# Tuning a nanobody against ADP-ribose pyrophosphatase

The target, ADP-ribose pyrophosphatase: MMSLMPKIGVGVLVFREGKLLLGRRKGSHGAGFWSAPGGHLEFGETPEQCAMRETLEETGLSLDVVQPGPWVNDIFTAEQKHYVTLFCIAESKAGQGEPINTEPEKCEGWGWYDCEQLPQPLFQPLEDLIEKVGNIKNLI

The starting nanobody, numbered sequentially along its chain: QVQLVESGGGLVQVGGSLRLSCVVSGSVFSKAIMGWYRQAPGKRREMVADISSSGVTAYAGSVKGRFTISRDNAKKTSYLQMNNVKPEDTGVYYCRLTYSGYYWGQGTQVTVSS

The predicted pose of the binder on its target:
């Protein structure tokens, strides 16, 4: 029997020199909105492992240390979607080079943005996180 | 239990090639990030390369274009192909598996001689 169930997402707040990694979504839910790397938590992995996996798969950046962060709850009634998003916090050093856009059908590319001047509009889970914590830089 | 066994280290001349292997015991390999790290004497262990379960790779800038990480899921093995080696590549090379934590091998010595 299949039923509607909430899904667990992981969003990854990757910081480099005080700036946040964001990309503009396309081709799916939330197209046109700016978001952090992330994806679904898979059976048997921790949120930190999911953060490492999704960031590497989407941006080519390798994360070494990942810290747990806050979570948010989003119900998208029009799409009949419900996500609990677990945010993780990580730092990427400039020596790793620039992010690459590994999934160009899902993302317009990745960039580093000043936490005081984030691009708009933000994907809802990230918007909700900021509403919860104030300025995203307070997490580092 | 997850165990990682590296092999393939040794002496290699500058400009030469060497292939390192890491065999993983346990069922988590297919979902894990596999990586190679290295440590020169008196230095911190540094990332050399990572490869995701789907094959996306990342490299340290100092090895990009010279080293290639790969994996064979059927053999539960990760490889590091080291080409055009330099004296700076000398060190102990560690295989790392990332799945709900970090698992390290014992390391294999690579020495680049002129």
């Amino acid at each position: 029997m299949m039923s509607l169930m909430p899904k667990i997402g992981v969003g990854v707040l990757v910081f480099r020199e005080g700036k946040l990694l964001l990309g503009r979504r396309k081709g799916s839910h939330g197209a046109g909105f700016w978001s952090a790397p992330g994806g679904h938590l898979e059976f048997g992995e921790t949120p930190e492992q999911c953060a490492m996996r999704e960031t590497l798969e989407e941006t080519g950046l390798s994360l070494d240390v990942v810290q747990p962060g806050p979570w948010v709850n989003d119900i998208f009634t029009a799409e009949q979607k419900h996500y609990v998003t677990l945010f993780c916090i990580a730092e990427s050093k400039a020596g790793q080079g620039e992010p690459i856009n590994t999934e160009p059908e899902k993302c317009e590319g990745w960039g580093w943005y000043d936490c005081e001047q984030l691009p708009q509009p933000l994907f809802q889970p990230l918007e909700d996180l900021i509403e919860k914590v104030g300025n995203i830089k307070n997490l580092i | 239990q997850v165990q990682l066994v590296e092999s393939g280290g040794g002496l290699v001349q500058v400009g030469g090639s060497l292939r390192l292997s890491c065999v993983v015991s346990g069922s988590v390999f297919s979902k894990a990030i596999m990586g190679w790290y290295r440590q020169a004497p008196g230095k911190r262990r540094e990332m050399v390369a990572d490869i995701s379960s789907s094959g996306v790779t990342a490299y340290a800038g100092s090895v990009k274009g010279r080293f290639t990480i790969s994996r064979d899921n059927a053999k539960k093995t990760s490889y590091l192909q080291m080409n055009n080696v330099k004296p700076e590549d000398t060190g102990v090379y560690y295989c790392r598996l990332t799945y709900s934590g970090y698992y390290w091998g014992q390391g294999t010595q690579v020495t680049v001689s002129s």

All structures and binding effects here come from computation, and none has been measured.

## D50Y + S53G + T98S

D50Y + S53G + T98S is predicted to reduce affinity, so the starting design remains the running best. In that design, the binder's Asp50 in CDR2 hydrogen-bonds to Ser62 on a target loop. Binder Ser53 grazes target Glu57, and Thr98 in CDR3 makes a backbone hydrogen bond with target Gln49.

The variant cannot be placed reliably on the target. Replacing a short, hydrogen-bonding aspartate with a bulky tyrosine is a plausible cause, but the other changes could contribute.

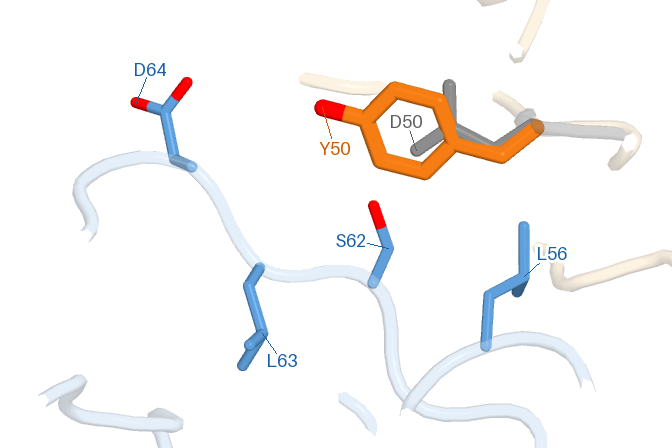
D50Y near target Leu56, Ser62 and Asp64, overlaid on the earlier pose, with the old side chain gray, the new one orange and target residues blue. Throughout, dashed lines are the polar contacts of just the one model drawn; some don't hold up in repeat predictions, and the text doesn't count them.

## I33W + S52I + T57N

With I33W + S52I + T57N, predicted affinity worsens, and the starting design stays. The binder's Ile33 in CDR1 rests against Met52, Arg53 and Leu56 of a target helix. Binder Ser52 lies against Leu56 and Glu57 on that helix, while binder Thr57 only brushes target Leu56 and Gly60.

Again there is no trustworthy pose. Positions 33 and 52 both gain bulk where the binder already meets the helix, so crowding may be the trouble.

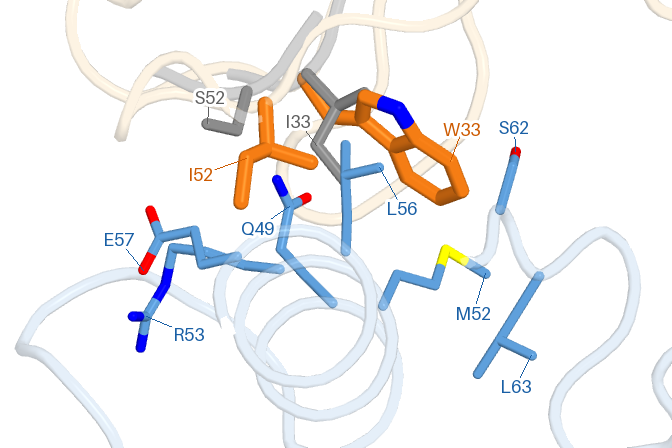
I33W and S52I overlaid on the earlier pose, near target Met52, Arg53, Leu56 and Glu57.

## F29L

F29L is modelled as a much stronger binder and becomes the running best. The binder's Phe29 in CDR1 has no stable contact with the target, whereas Leu29 settles against target Gly44. Glycine has no side chain, so it leaves the loop backbone open to a neighbor, and leucine may fit there better than a rigid ring.

The effect spreads to binder Lys31, which now packs against target Glu42 and Arg53. That brings it close to the arginine's positive charge, but any repulsion appears to be outweighed.

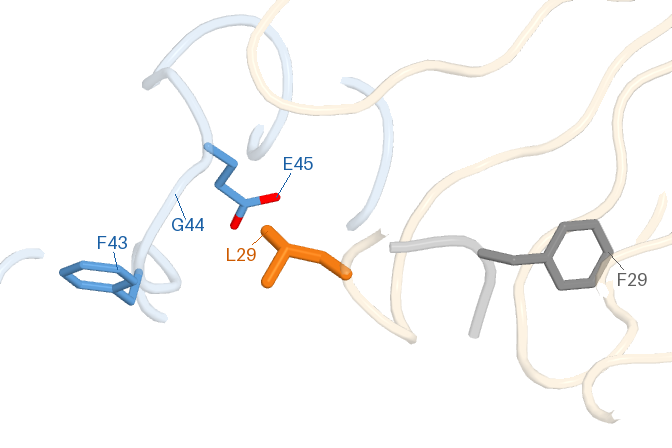
F29L beside target Phe43, Gly44 and Glu45, with the old binder overlaid on the new pose.

## A32N + Y99S

With A32N + Y99S, the binder's predicted hold tightens, and both changes are carried forward. In CDR1, Ala32 makes no lasting contact, while Asn32 lightly touches target Arg53. In CDR3, Tyr99 only skims target Gln49, but Ser99 forms a backbone hydrogen bond with it. The smaller side chain may let the loop approach more closely.

The gain comes even though binder Ser52 and Ser54 lose their hydrogen bonds to target Glu57, and Ser52 its packing there. This variant alone cannot divide the credit between its changes.

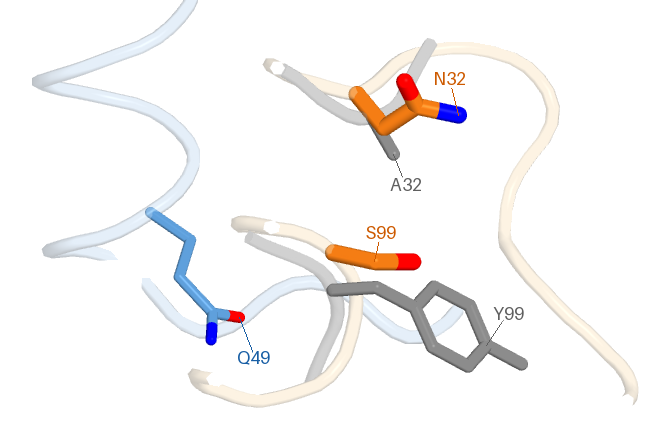
Y99S and A32N, shown with target Gln49.

## S54K + V56I + Y102F

Engineering in S54K + V56I + Y102F gives the target a tighter predicted partner, which becomes the running best. The binder's Ser54 in CDR2 hardly reaches target Glu57. Lys54 lies along it and forms salt bridges with both Glu57 and Glu103, a long, positive side chain suiting this acidic patch.

Binder Ile56 keeps valine's contacts with target Leu56, Glu57 and Thr102. In CDR3, Phe102 rests on target Met52 as tyrosine does, and binder Ser52 regains its packing against Glu57. The salt bridges are the most obvious explanation, although the lysine is not tested alone.

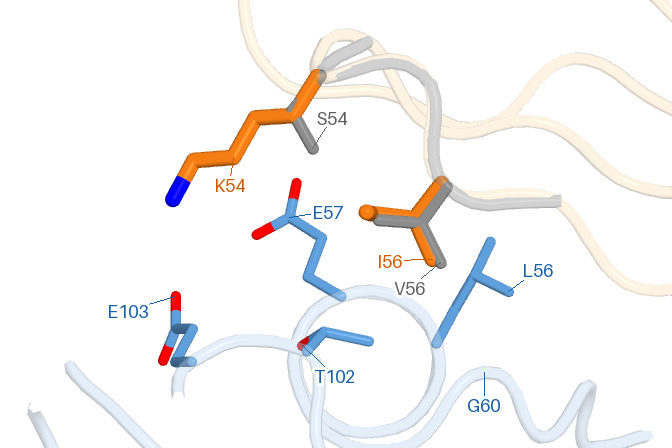
V56I and S54K among target Leu56, Glu57, Gly60, Thr102 and Glu103.

## L29M + S99K

L29M + S99K lowers predicted affinity and is set aside. The binder's Met29 packs against target Phe43 in place of leucine's partner, Gly44. Lys99 gives up serine's backbone hydrogen bond to target Gln49 and makes only glancing contacts with Phe43, Gly44, Glu45 and Gln49.

Neighboring binder Ser100 picks up hydrogen bonds involving the backbone with target Gly44 and Gln49, but these apparently do not make up for the losses.

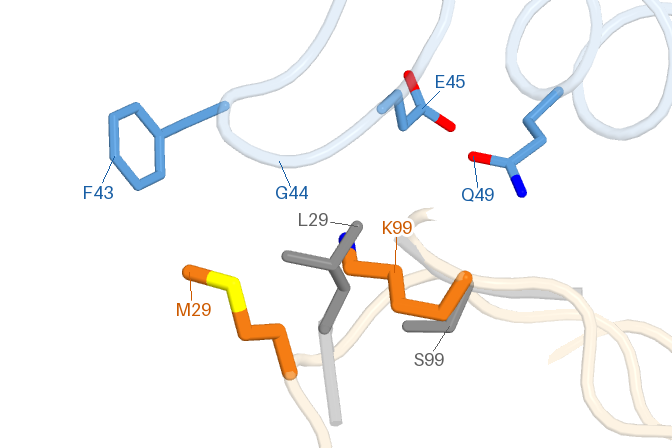
S99K and L29M near target Phe43, Gly44, Glu45 and Gln49.

## L29I + F102W

For L29I + F102W, computed affinity falls, and neither change is kept. The binder's Ile29 packs against target Glu45 instead of Gly44. Isoleucine is the same size as leucine but branches closer to the backbone, which may alter its fit against the loop.

Binder Trp102 sits on target Met52 just as phenylalanine does, so the larger ring finds no new partner. Either change could account for the decline.

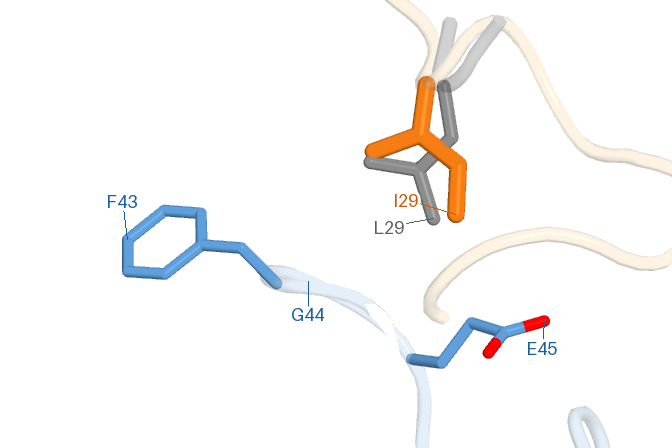
L29I beside target Phe43, Gly44 and Glu45.

## S52R + K54Y + T98N

S52R + K54Y + T98N is predicted to be a far weaker binder than the running best, which stands. No dependable pose emerges, so the explanation has to come from the old contacts.

The binder's Ser52 fits against target Leu56 and Glu57, where arginine may be too large. Tyrosine at 54 lacks the charge for lysine's salt bridges to target Glu57 and Glu103. Binder Thr98, which packs against target Gln49, is replaced as well.

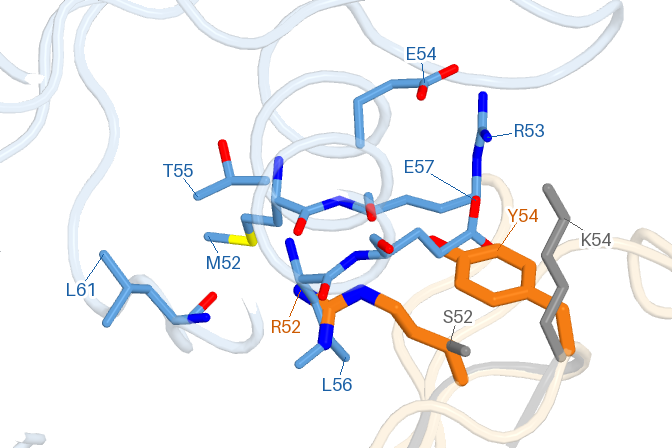
S52R and K54Y overlaid on the earlier pose, near target Met52, Arg53, Leu56 and Glu57.

## D50S + K54Y

With D50S + K54Y, the modelled hold loosens sharply, and the variant is dropped. Its position on the target is uncertain. The changes remove the binder's Asp50, which hydrogen-bonds to target Ser62, and Lys54, which pairs with target Glu57 and Glu103.

Serine may be too short to stand in for aspartate, and tyrosine is neutral. Disturbing both polar anchors of CDR2 at once leaves their separate value unclear.

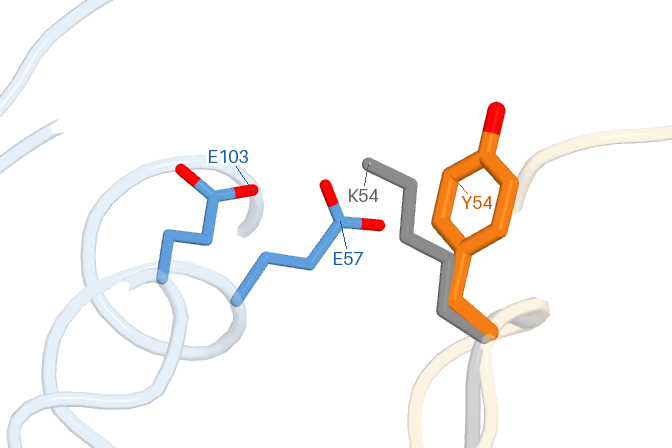
K54Y overlaid on the earlier pose, beside target Glu57 and Glu103.

## N32S

N32S makes the binder a much looser predicted partner, so asparagine stays. The binder's Asn32 only grazes target Arg53, and Ser32 has no consistent contact, which seems too small a difference for so large an effect.

The clue lies next door, where binder Lys31 loses a salt bridge to target Glu42. Asn32 may help hold CDR1 in a shape that points the lysine at its partner. A residue can matter while hardly touching the target itself.

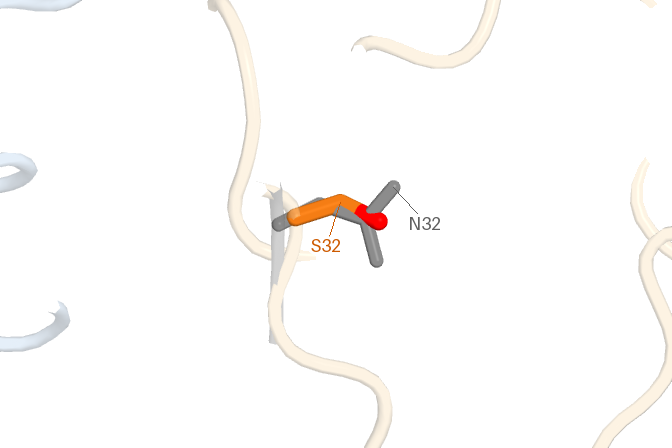
N32S, with no target residue near enough to be drawn.

## I51M + K54R + A58Q

I51M + K54R + A58Q greatly reduces predicted affinity and is not carried forward. In CDR2, Met51 brushes target Leu56 as isoleucine does, and Arg54 keeps lysine's salt bridges to target Glu57 and Glu103.

Binder Ala58 has only faint contact with target Leu56, Gly60 and Ser62, whereas Gln58 packs against Ser62 and hydrogen-bonds to the backbone of target Gly60 and Gln96. These contacts do not explain the loss, a reminder that extra hydrogen bonds need not mean a better design.

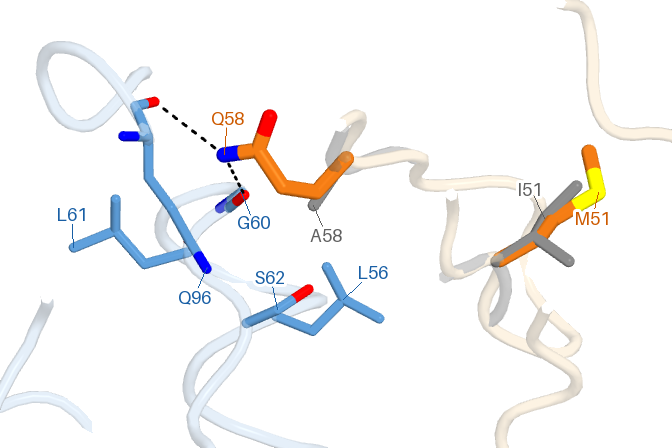
A58Q and I51M near target Leu56, Gly60, Ser62 and Gln96.

## L29E

With L29E, predicted affinity worsens, and leucine is retained. The binder's Glu29 loses the packing against target Gly44 and just brushes Phe43. This target loop already carries Glu42 and Glu45, so another negative charge is probably a poor substitute for a hydrophobic side chain that fits its backbone.

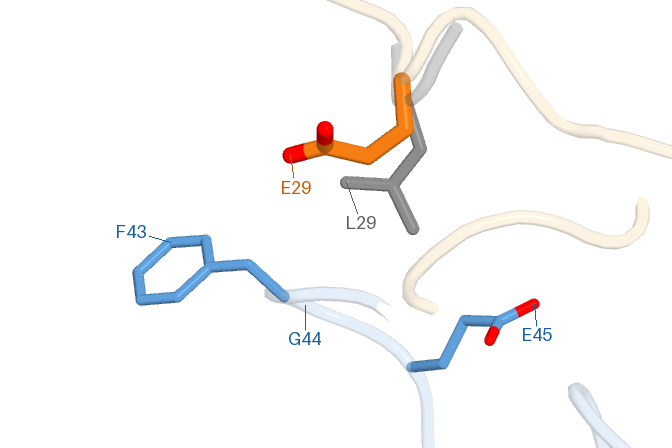
L29E beside target Phe43, Gly44 and Glu45.

## S52W + S99E

S52W + S99E is computed to bind far more weakly than the running best and is discarded. The variant has no reliable placement. Tryptophan puts a large ring where the binder's small Ser52 meets target Leu56 and Glu57, which again suggests crowding.

Glutamate replaces Ser99, whose backbone hydrogen bond engages target Gln49, and adds negative charge near an acidic target loop. Both changes may contribute.

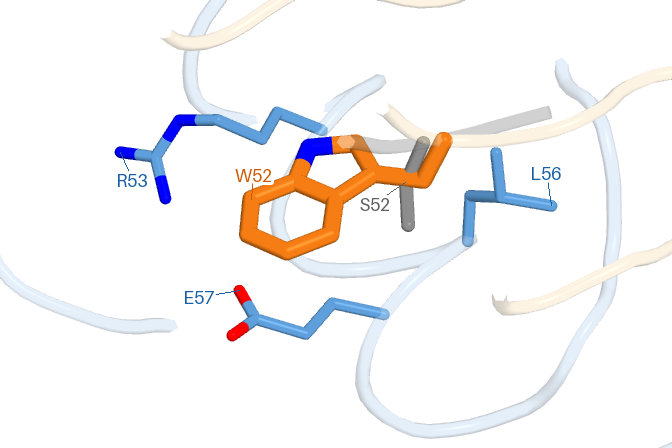
S52W near target Arg53, Leu56 and Glu57.

## L29H + K31E + A58V

With L29H + K31E + A58V, the predicted hold becomes much looser, leaving the running best in place. The pose is too uncertain to show new contacts.

The binder's Lys31 packs against target Glu42 and Arg53 and forms a salt bridge with Glu42. Reversing its charge might suit Arg53, but would turn that bridge into a repulsion. The variant also replaces Leu29, which sits against target Gly44, with a polar ring and enlarges the lightly engaged Ala58, so no single cause is established.

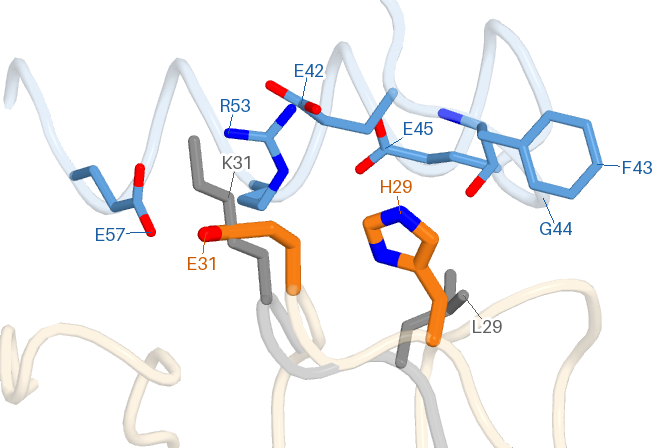
K31E and L29H near target Glu42, Phe43, Gly44, Glu45 and Arg53.

## T57A + S100K + G101S

T57A + S100K + G101S leaves predicted binding about the same, and the running best is kept. In CDR2, Ala57 skims target Leu56 and Gly60 as threonine does. In CDR3, Lys100 has the same light contact with target Gly44 and Gln49 as serine.

Binder Ser101 loses the backbone hydrogen bond that Gly101 makes with target Gln49, yet little changes overall. These positions seem tolerant, though gains and losses could be cancelling.

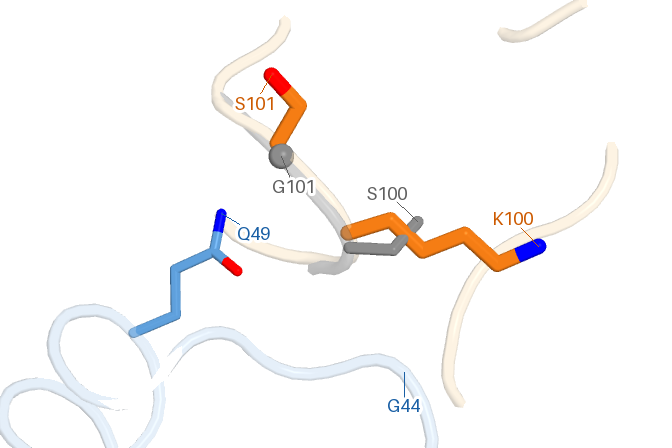
S100K and G101S beside target Gly44 and Gln49.

## S52R + T98V

S52R + T98V causes a large drop in predicted affinity and is left behind, with no convincing pose. Valine resembles the binder's Thr98 in shape but lacks its hydroxyl, a modest change at a position that packs against target Gln49.

Arginine at binder position 52 is the more drastic change. Its charge might seem a match for target Glu57, but there may be no room for it against the helix. Every variant that enlarges Ser52 fares worse, though each also carries other changes.

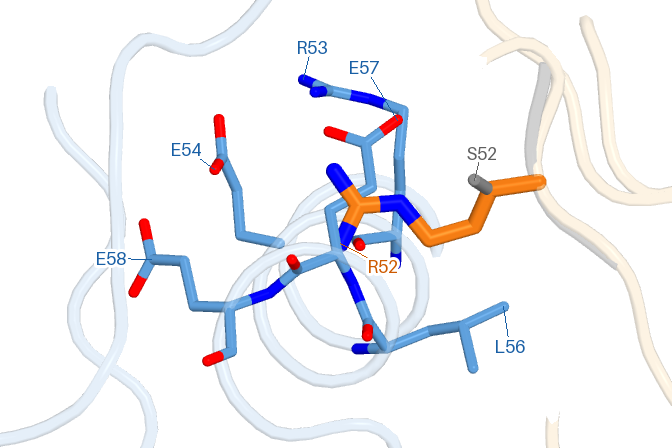
S52R overlaid on the earlier pose, near target Arg53, Leu56 and Glu57.

## I51L

For I51L, modelled affinity declines, so isoleucine stays. Either residue makes only marginal contact with target Leu56, but in the variant binder Lys54 loses its salt bridge to target Glu57. Ile51 probably supports the shape of CDR2, and even moving a side-chain branch may be enough to shift the lysine.

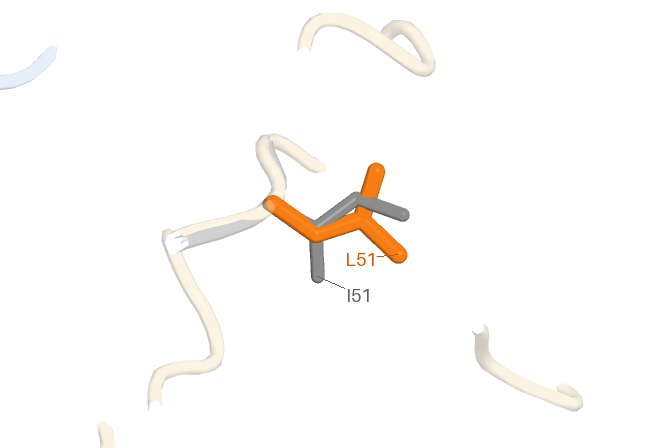
I51L, with no target residue within drawing range.

## S99Y

S99Y is predicted to be a weaker binder than the running best, and serine is kept. Restoring the binder's original tyrosine trades the backbone hydrogen bond to target Gln49 for a passing touch.

This isolates one half of A32N + Y99S and supports a contribution from serine itself. Tyrosine, lysine and glutamate all appear here in lower-ranked variants, consistent with a need for a small side chain.

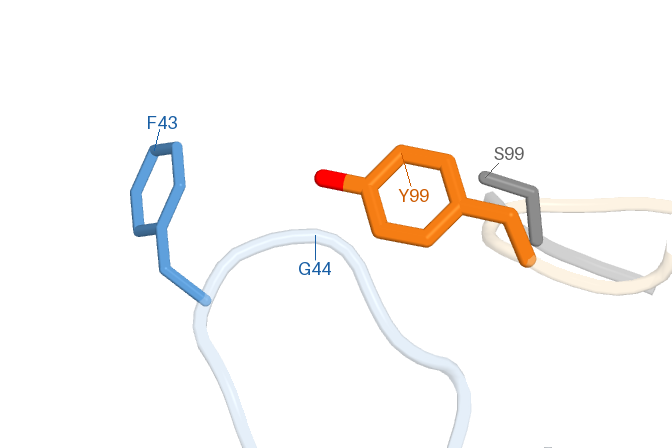
S99Y near target Phe43 and Gly44.

## The overall best design

The best design carries F29L + A32N + S54K + V56I + Y99S + Y102F. It is predicted to bind far better than the starting nanobody, and its interface is modelled with confidence.

Its sequence: QVQLVESGGGLVQVGGSLRLSCVVSGSVLSKNIMGWYRQAPGKRREMVADISSKGITAYAGSVKGRFTISRDNAKKTSYLQMNNVKPEDTGVYYCRLTSSGFYWGQGTQVTVSS

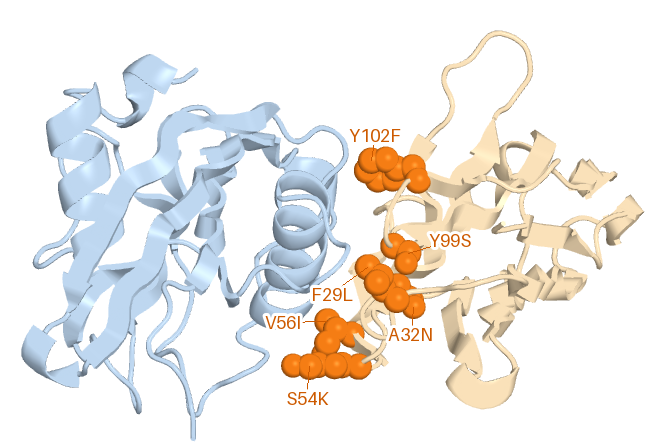
The final complex, with the target pale blue, the binder pale orange and side chains that differ from the start as orange spheres.

## What the predictions favor against this target

Along the target helix from Gln49 to Glu57, the predictions favor hydrophobic packing alongside small polar residues. Binder Ile33 covers target Met52, Arg53 and Leu56, binder Phe102 rests on Met52, and binder Ile56 meets Leu56, Glu57 and Thr102. Serine suits position 52, close against the helix, and position 99, where it joins Thr98 and Gly101 around target Gln49.

On the target's loops, the favored choices are leucine at binder position 29 against Gly44 and aspartate at 50 for Ser62. The acidic patches call for positive charge, with binder Lys31 facing Glu42 and Lys54 facing Glu57 and Glu103. Binder Asn32 and Ile51 appear to keep those lysines in position.

The predictions argue against bulk at binder positions 52 and 99, negative charge at 29, and casual changes to the residues supporting the lysines. Bulk at 33, replacing Asp50 and removing the positive charge at 31 or 54 also look unfavorable, though these are seen only alongside other changes.